# A nanobody against an archaeal nascent polypeptide-associated complex protein

Our starting design is a 118-residue nanobody that lies across two surfaces of its target, the nascent polypeptide-associated complex protein of a Candidatus Bathyarchaeota archaeon. Every structure and every effect on binding here comes from computation, not from experiment.

Target sequence: MSFRFGSRREQERLLKRLGIKLEEIKGVKSVIIETDSERIVFDSPIVTKMVGGPQEIYQIIGEPSVEKIGEEYVPPEEDVLLVAKQTGKSTEEARKALVATGGDIAQAIVLLQSGGL

Starting nanobody: EVQLVESGGGLVQAGGSLRLSCAASGFLVRYNNVGWYRQAPGKQRVVVASITRAGEAFYPDSVKGRFTISRDNAKNTVYLQMNSLKPEDTAVYYCAKPKRRGPGDRHWGQGTQVTVSS

Folding the sequences together gives this model.
Amino acid sequence: MSFRFGSRREQERLLKRLGIKLEEIKGVKSVIIETDSERIVFDSPIVTKMVGGPQEIYQIIGEPSVEKIGEEYVPPEEDVLLVAKQTGKSTEEARKALVATGGDIAQAIVLLQSGGL
Amino acid sequence: EVQLVESGGGLVQAGGSLRLSCAASGFLVRYNNVGWYRQAPGKQRVVVASITRAGEAFYPDSVKGRFTISRDNAKNTVYLQMNSLKPEDTAVYYCAKPKRRGPGDRHWGQGTQVTVSS
């Protein structure tokens, strides 16, 4: 047994002898960590997997963005009522169309009726 | 940063089909509303399909039954399948997602040209 322990290859061999394997997961398009209130999104991160221990461990290296759940444009009620009246659709349908168009009344009306060819 | 990149446009005979793709980056299509719009020469952009976060699709009557919006959350891509194409469908097609700040404000792609010949 050598007492000169400090090379990277010696460390890698020790990990292999303990049954620990390090793998890069190639071609990762995204990693999403989802909580009750937020999503932490890594676009094209570097992901390394450690297998062979009592648990699998993943290392994620990248620049995350945080998206809050339920943060959509909230249309004013008068806009909802206007779209509903103009199209003859329910306020629920009108609200959905306004959310879909980001509050654009004219486009919401187009979505709900054939008024704009 | 938010980017939307359209592809799949081209020249097609009336009655034909095309499938447009919108590759998204900087956000997840699963958690965002995304829509397809078109702009014919000399006209304003008009919505032709929208898919909500919940996966519900909306279409104006002018394309209903002919166009289908869908998404692949794993590829972070939104599609527009266009069937039974008419010369009136000739336009530049854009995908867009709403911004949170103001009504009508959107992130837009660069557009892809669809030309339907009679």

Residues are numbered sequentially along each chain, not by an antibody scheme. The first binding loop, CDR1, meets the target's strands near Glu34 and Arg39. CDR2 reaches target Glu72, Lys96 and Leu111, while CDR3 lies against the target loops around Tyr73 and Gly102. The nanobody's framework joins in too, with Tyr37, Val46, Val47 and Pro60 resting on the target helix that carries Gln107, Val110 and Leu111.

Each new design is made from the best one so far, which we call the working design, and is compared with it.

## CDR1 and its neighbours

We begin with G26I, at a CDR1 glycine that has no steady contact with the target. Predicted affinity falls, and the nanobody can no longer be placed with confidence. Glycine allows backbone shapes that a branched isoleucine resists, so the loop may need that freedom.

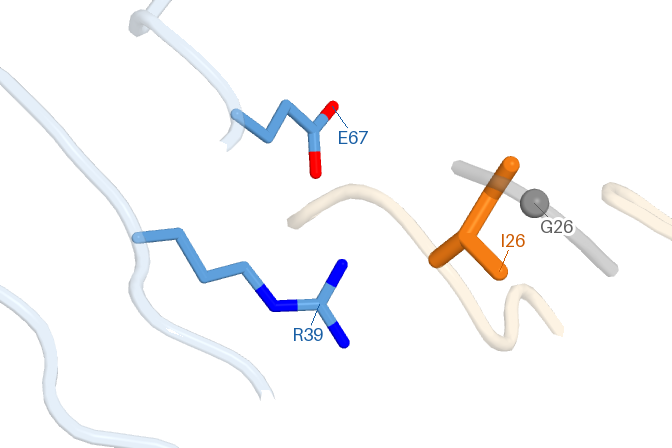
G26I near target Arg39 and Glu67, with the old side chain in gray, the new one in orange and target residues in blue. Throughout, dashed lines are the polar contacts of just the one model drawn; the text counts only contacts that most of the models share.

N33R replaces an asparagine that hydrogen-bonds to the backbone of target Val99. Predicted affinity is about the same, so we keep the asparagine. The arginine lies against target Ala100 and Gly102, and CDR2 gains hydrogen bonds to target Glu71 and Glu72. These gains may simply offset the lost bond.

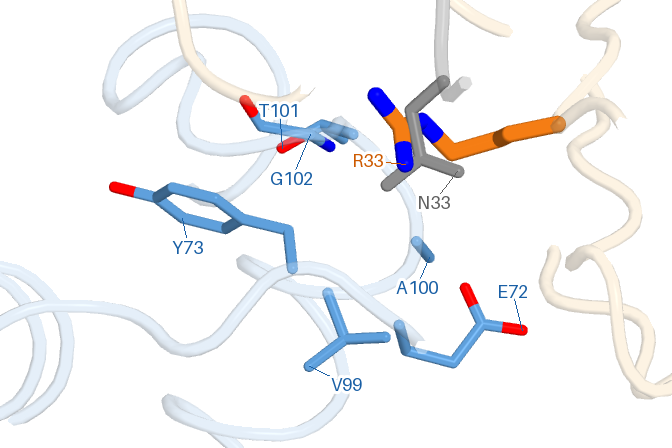
N33R with target Val99, Ala100, Thr101 and Gly102.

Next door, N32Y changes an asparagine with no lasting partner on the target. This design outperforms the start in silico and becomes the working design. Tyr32 hydrogen-bonds to target Glu67, and binder Arg101 settles against target Glu71. The longer side chain probably spans a gap that asparagine cannot.

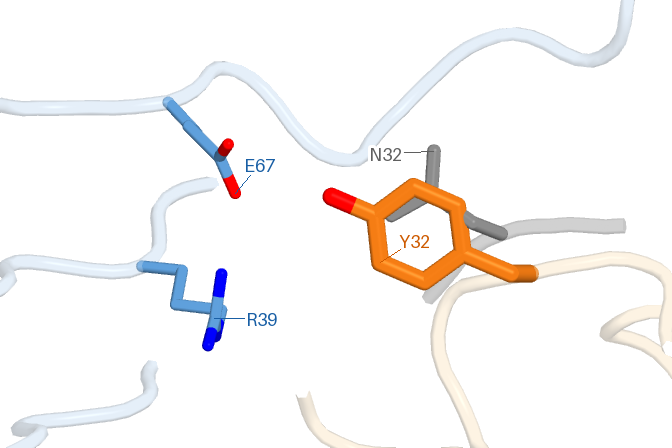
N32Y beside target Arg39 and Glu67.

Now take L28F, R30Y, E56R and F58Y together. In the working design, Leu28 rests on target Arg39, Arg30 forms a salt bridge with target Glu34, Glu56 grazes target Lys96, and Phe58 covers target Lys96, Ala100 and Leu111. The combination is predicted to bind worse, and it yields no reliable pose. Losing a salt bridge and putting a positive charge near a lysine are both plausible costs, but we cannot separate them.

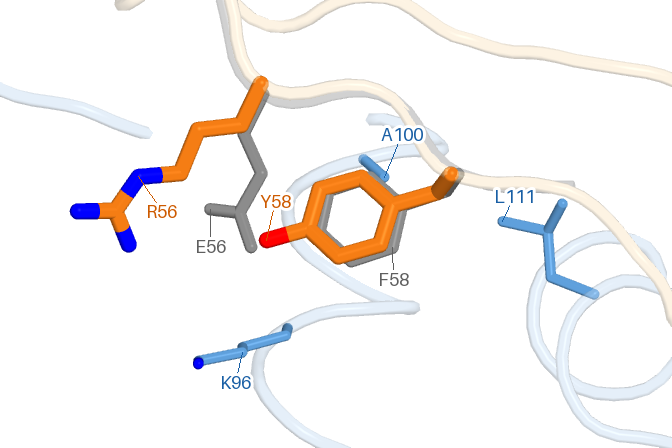
F58Y and E56R, laid onto the earlier design's pose, with target Lys96, Ala100 and Leu111.

Y31N removes a ring that lies against target Glu34, Arg39 and Ile69. Predicted affinity is lower. The pose shifts, leaving Asn31 only brushing target Ile32, Arg39 and Glu67. A small neutral amide apparently offers too little in exchange for the ring's packing.

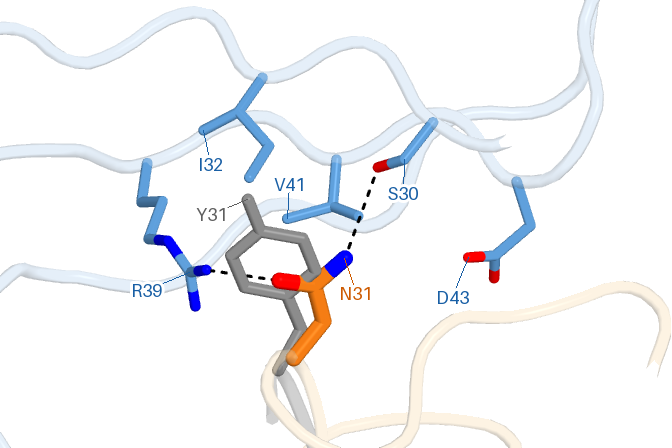
Y31N, with the old binder laid onto the new pose, near target Ile32, Arg39 and Val41.

## The CDR3 tip and the other loops

In CDR3, P103R replaces a proline nestled against target Tyr73 and Gly103. The mutation is predicted to destabilize the complex. Binder Arg103 and Gly104 both make backbone hydrogen bonds to target Gly102, but binder Arg101 loses its packing against target Glu71 and Tyr73. In this setting, the lost packing seems to outweigh the new bonds.

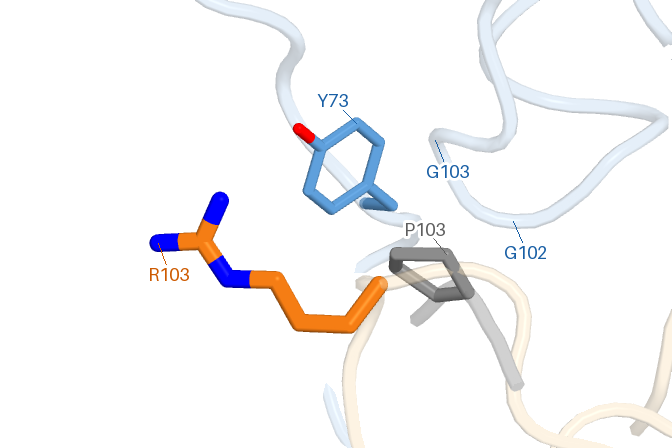
P103R with target Tyr73, Gly102 and Gly103.

Y31F, R53N, E56W and P103L alter all three loops. Beforehand, Tyr31 contacts target Glu34, Arg39 and Ile69, and Arg53 shares that isoleucine. Glu56 just reaches target Lys96, and Pro103 sits on target Tyr73 and Gly103. Predicted affinity falls sharply. With no dependable pose to inspect, we cannot trace the loss to any one mutation.

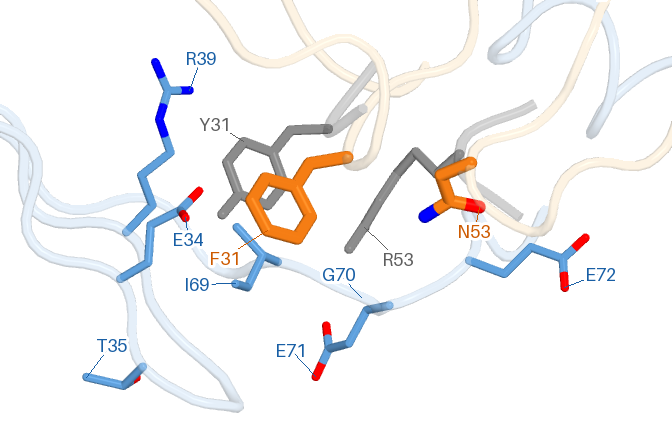
Y31F and R53N among target Glu34, Arg39, Ile69 and Glu72.

F27Q changes a CDR1 phenylalanine that makes no consistent target contact. The design underperforms in silico, and its placement becomes uncertain. Contacts do not explain this, although an aromatic residue here often supports the fold of CDR1 from within.

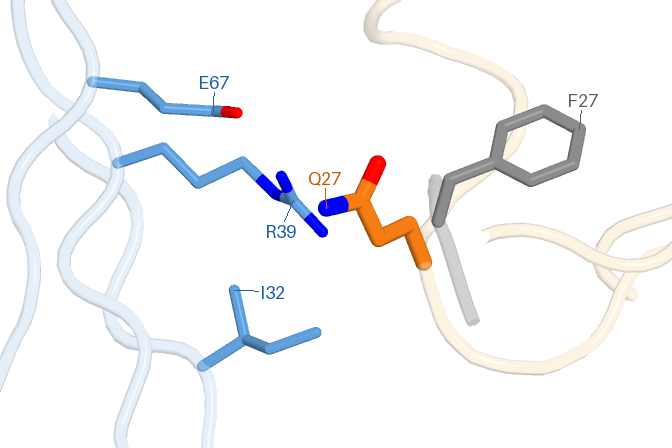
F27Q, laid onto the earlier design's pose, near target Ile32, Arg39 and Glu67.

With R101L, we give up an arginine that leans on target Glu71 and Tyr73 and forms a salt bridge with the glutamate. Predicted affinity hardly moves, and Arg101 stays. Leucine fits against target Glu71, Glu72 and Tyr73, which suggests that packing can stand in for the charge.

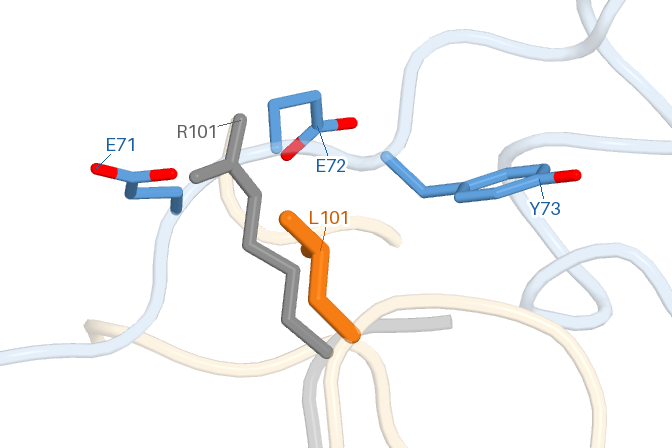
R101L against target Glu71, Glu72 and Tyr73.

Consider L28S, R30K, R101K and P103R. Leu28 touches target Arg39 and Arg30 pairs with target Glu34, while Arg101 contacts target Glu71 and Tyr73, and Pro103 target Tyr73 and Gly103. The design is predicted to bind about as well and is not carried forward. Ser28 and Lys30 hold no steady contacts, Lys101 keeps target Tyr73, and Arg103 skims target Gly102. The contacts do not tell us why this set is tolerated when P103R alone is costly.

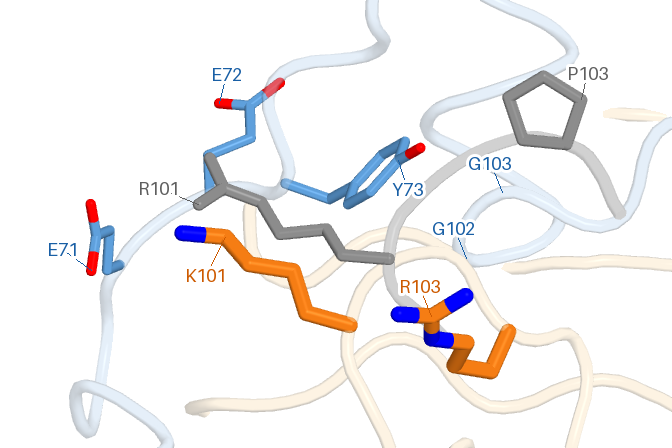
R101K and P103R near target Glu71, Tyr73 and Gly102.

## The target's strands and helical face

F27T, R30G, Y32R and Y59I come as a group. Phe27 has no regular partner and Tyr59 only grazes target Leu111, whereas Arg30 pairs with target Glu34 and Tyr32 bonds to target Glu67. This design is predicted to bind far worse. No trustworthy pose emerges. Three changes within CDR1 could disturb both its shape and its polar contacts, though none is isolated here.

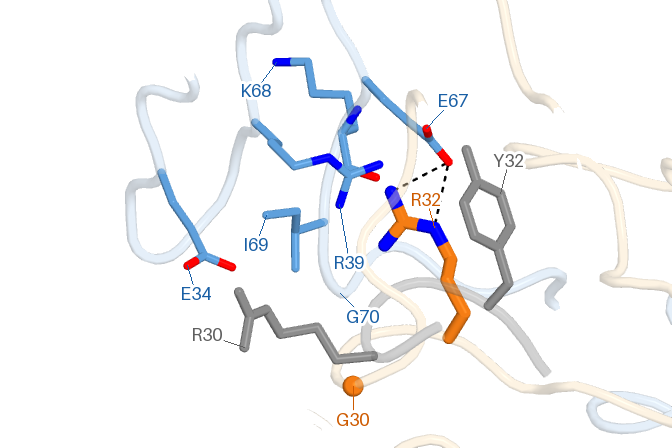
Y32R and R30G with target Glu34, Arg39 and Glu67.

Y31D returns us to the tyrosine lying on target Glu34, Arg39 and Ile69. Predicted affinity is essentially unchanged, so the tyrosine remains. Asp31 forms a salt bridge with target Arg39 but sits near the like charge of target Glu67, and binder Arg101 gains a hydrogen bond to the backbone of target Lys68. The salt bridge may compensate for the ring in a way that neutral asparagine cannot.

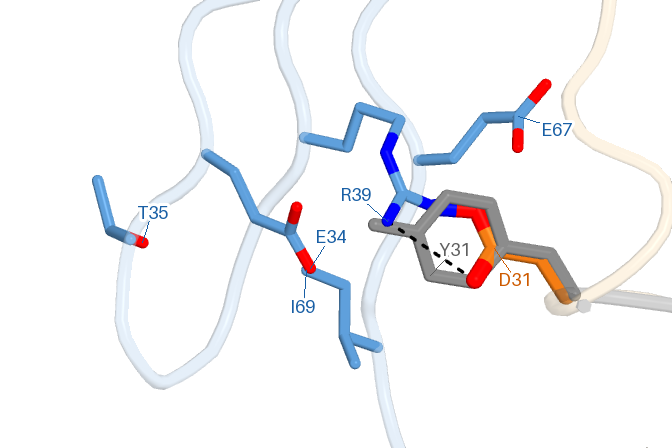
Y31D among target Glu34, Arg39, Glu67 and Ile69.

Another design combines N33K, R53E, F58Y and R106K. Asn33 bonds to the backbone of target Val99, Arg53 touches target Ile69, and Phe58 covers target Lys96, Ala100 and Leu111. Arg106 bonds to the backbone of target Thr101 and pairs with target Asp104. Predicted affinity is much lower, and the binding geometry is unresolved. One possible contributor is Glu53, which would bring negative charge toward an already acidic target loop.

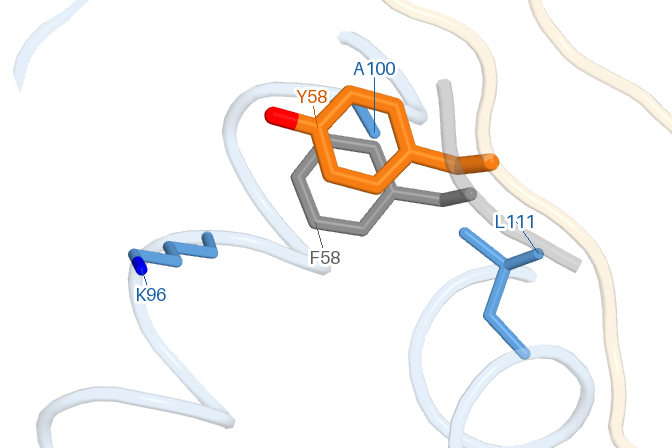
F58Y beside target Lys96, Ala100 and Leu111.

Now we have A54D, F58L, R100G and P103R. Ala54 brushes target Glu72, and Arg100 has no steady contact in the working design. Phe58 lies over target Lys96, Ala100 and Leu111, and Pro103 over target Tyr73 and Gly103. Predicted affinity rises, and all four mutations join Tyr32 in the working design.

Asp54 has no stable partner, Leu58 keeps target Leu111, Gly100 lightly meets target Tyr73, and Arg103 bonds backbone to backbone with target Gly102. Elsewhere, Arg53 gains a salt bridge with target Glu72, and Asp61 a backbone bond with target Gln113. Target Ala100 gains contact with binder Asn33 while losing binder Ser50 and Thr52. The benefit may come from this broad readjustment, and no single mutation can take the credit.

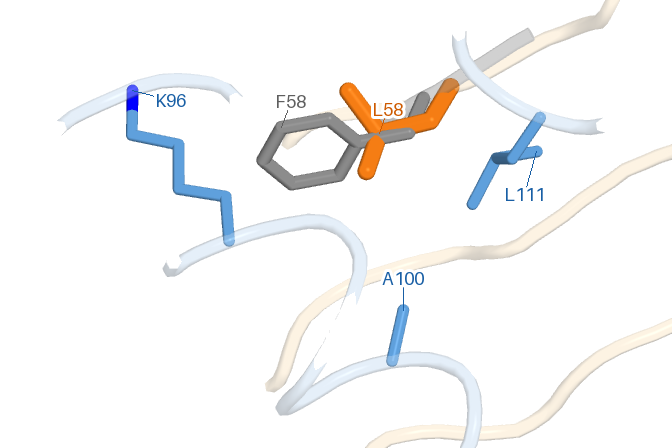
F58L with target Lys96, Ala100 and Leu111.

## Around target Ala100 and Asp104

R106K exchanges an arginine that rests on target Asp104 and forms a salt bridge with it. The two designs perform about equally in silico, and we retain the arginine. Lysine preserves the bridge and adds packing and a backbone-directed hydrogen bond at target Thr101, while binder Asp61 loses its bond to target Gln113. Either positive side chain seems to serve.

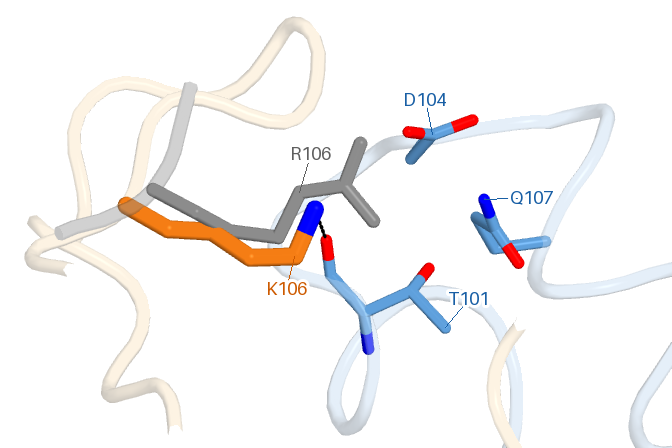
R106K near target Thr101, Asp104 and Gln107.

G102S adds a side chain to the binder's Gly102, which lightly touches target Tyr73 and the target's own Gly102. Predicted affinity holds level, so the glycine stays. Serine makes the same faint contacts. Binder Gly100 gains a backbone bond to target Tyr73, while binder Arg103 trades its bond to target Gly102 for contact with Tyr73 and a salt bridge to target Asp79. It looks like an even exchange.

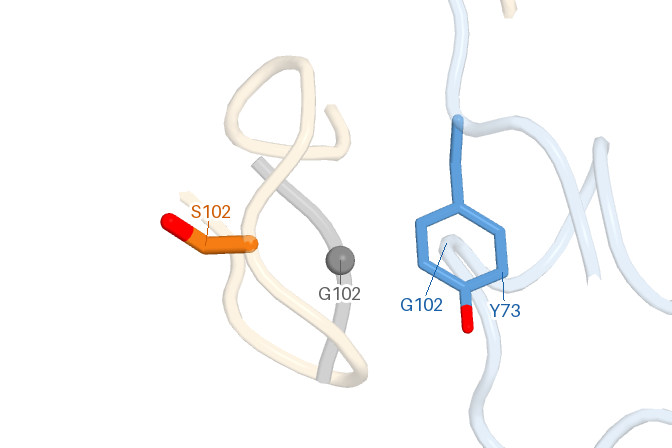
G102S beside target Tyr73 and Gly102.

Next come Y32M, L58E, R101E and R103S. Tyr32 bonds to and leans on target Glu67, Leu58 meets target Leu111, Arg101 grazes target Tyr73, and the Arg103 backbone bonds to target Gly102. The set is predicted to destabilize the complex severely, and no convincing pose is found. Methionine lacks the tyrosine hydroxyl, and the new glutamates would face a nonpolar patch and an acidic loop. Any of these could contribute.

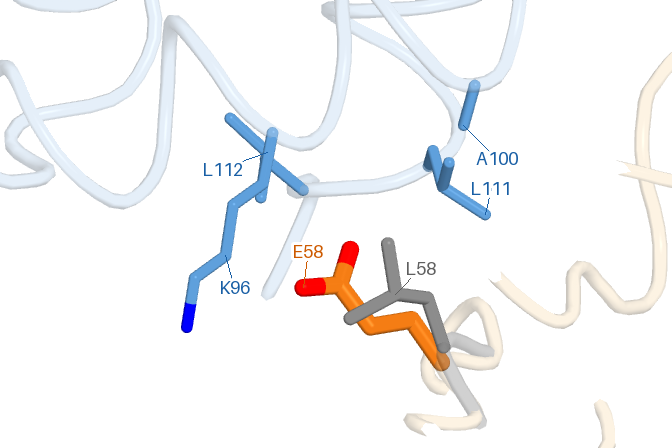
L58E, laid onto the earlier design's pose, with target Lys96, Ala100, Leu111 and Leu112.

S50T, R53N, L58D and Y59T all fall in CDR2. Ser50 brushes target Ala100 and Leu111, while Arg53 bonds to the backbone of target Gly70 and pairs with target Glu72. Leu58 rests on target Leu111, which Tyr59 just reaches. In silico, this design underperforms by a wide margin, and it cannot be positioned reliably. An acid facing a nonpolar surface is again a suspect, as is the lost salt bridge.

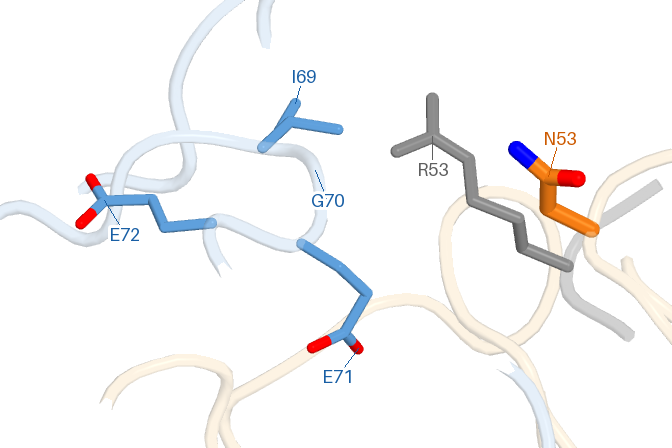
R53N near target Ile69, Gly70, Glu71 and Glu72.

N33V replaces the asparagine that bonds to the backbone of target Val99 and now also touches target Ala100. The mutation is predicted to stabilize the complex, and we carry it forward. Val33 sits against both residues, binder Ser50 regains its packing and hydrogen bond at target Ala100, and Leu58 reaches target Ala97. Arg53 lets go of target Glu72, and Asp61 of target Gln113. A compact nonpolar side chain probably fits this helix end closely enough to outweigh those losses.

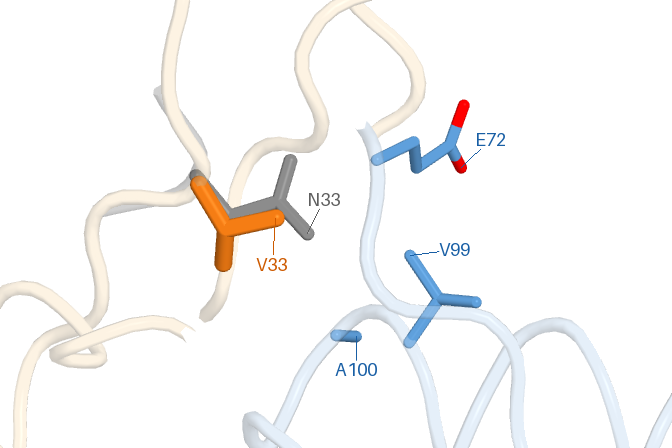
N33V with target Glu72, Val99 and Ala100.

## The whole interface

That working design is the best overall, carrying N32Y, N33V, A54D, F58L, R100G and P103R. It is predicted to bind far better than the start, with moderate confidence in the modelled interface.

Final nanobody: EVQLVESGGGLVQAGGSLRLSCAASGFLVRYYVVGWYRQAPGKQRVVVASITRDGEALYPDSVKGRFTISRDNAKNTVYLQMNSLKPEDTAVYYCAKPKGRGRGDRHWGQGTQVTVSS

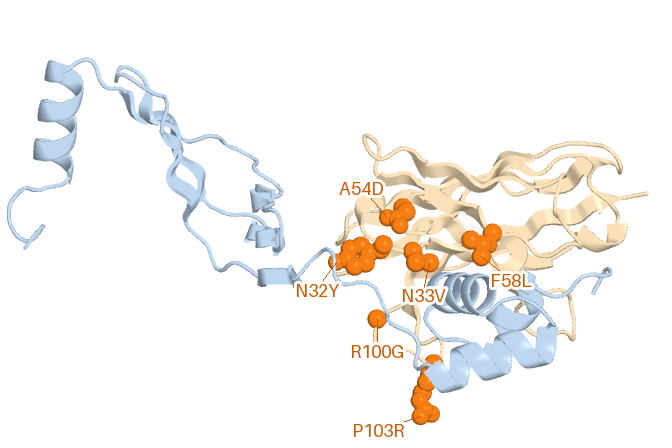
The final complex, with the target in pale blue, the binder in pale orange and side chains that differ from the start as orange spheres.

So what does this target want? On its helices, the predictions favor compact nonpolar side chains: binder Val33 against target Val99 and Ala100, and Leu58 between target Ala100 and Leu111, although the leucine's contribution is never isolated. Framework Tyr37, Val46, Val47 and Pro60 cover target Gln107, Val110 and Leu111 in both the starting and final models, but no mutation tests them.

On the strands, the predictions favor a tyrosine at binder position 32, long enough to hydrogen-bond to target Glu67. Position 31 accepts either a tyrosine that packs or an aspartate that pairs with target Arg39. Along the target's loops, arginine or lysine at binder position 106 answers Asp104, and the CDR3 backbone bonds to Gly102. Binder position 101 tolerates leucine, while the effect of arginine at 103 depends on the mutations that accompany it.

The predictions argue against asparagine at binder position 31 and, less directly, against acids at 58 or replacing Arg53, changes seen only in combinations. They also favor keeping binder Gly26 and Phe27, which may shape CDR1 even when they make no steady contact with the target.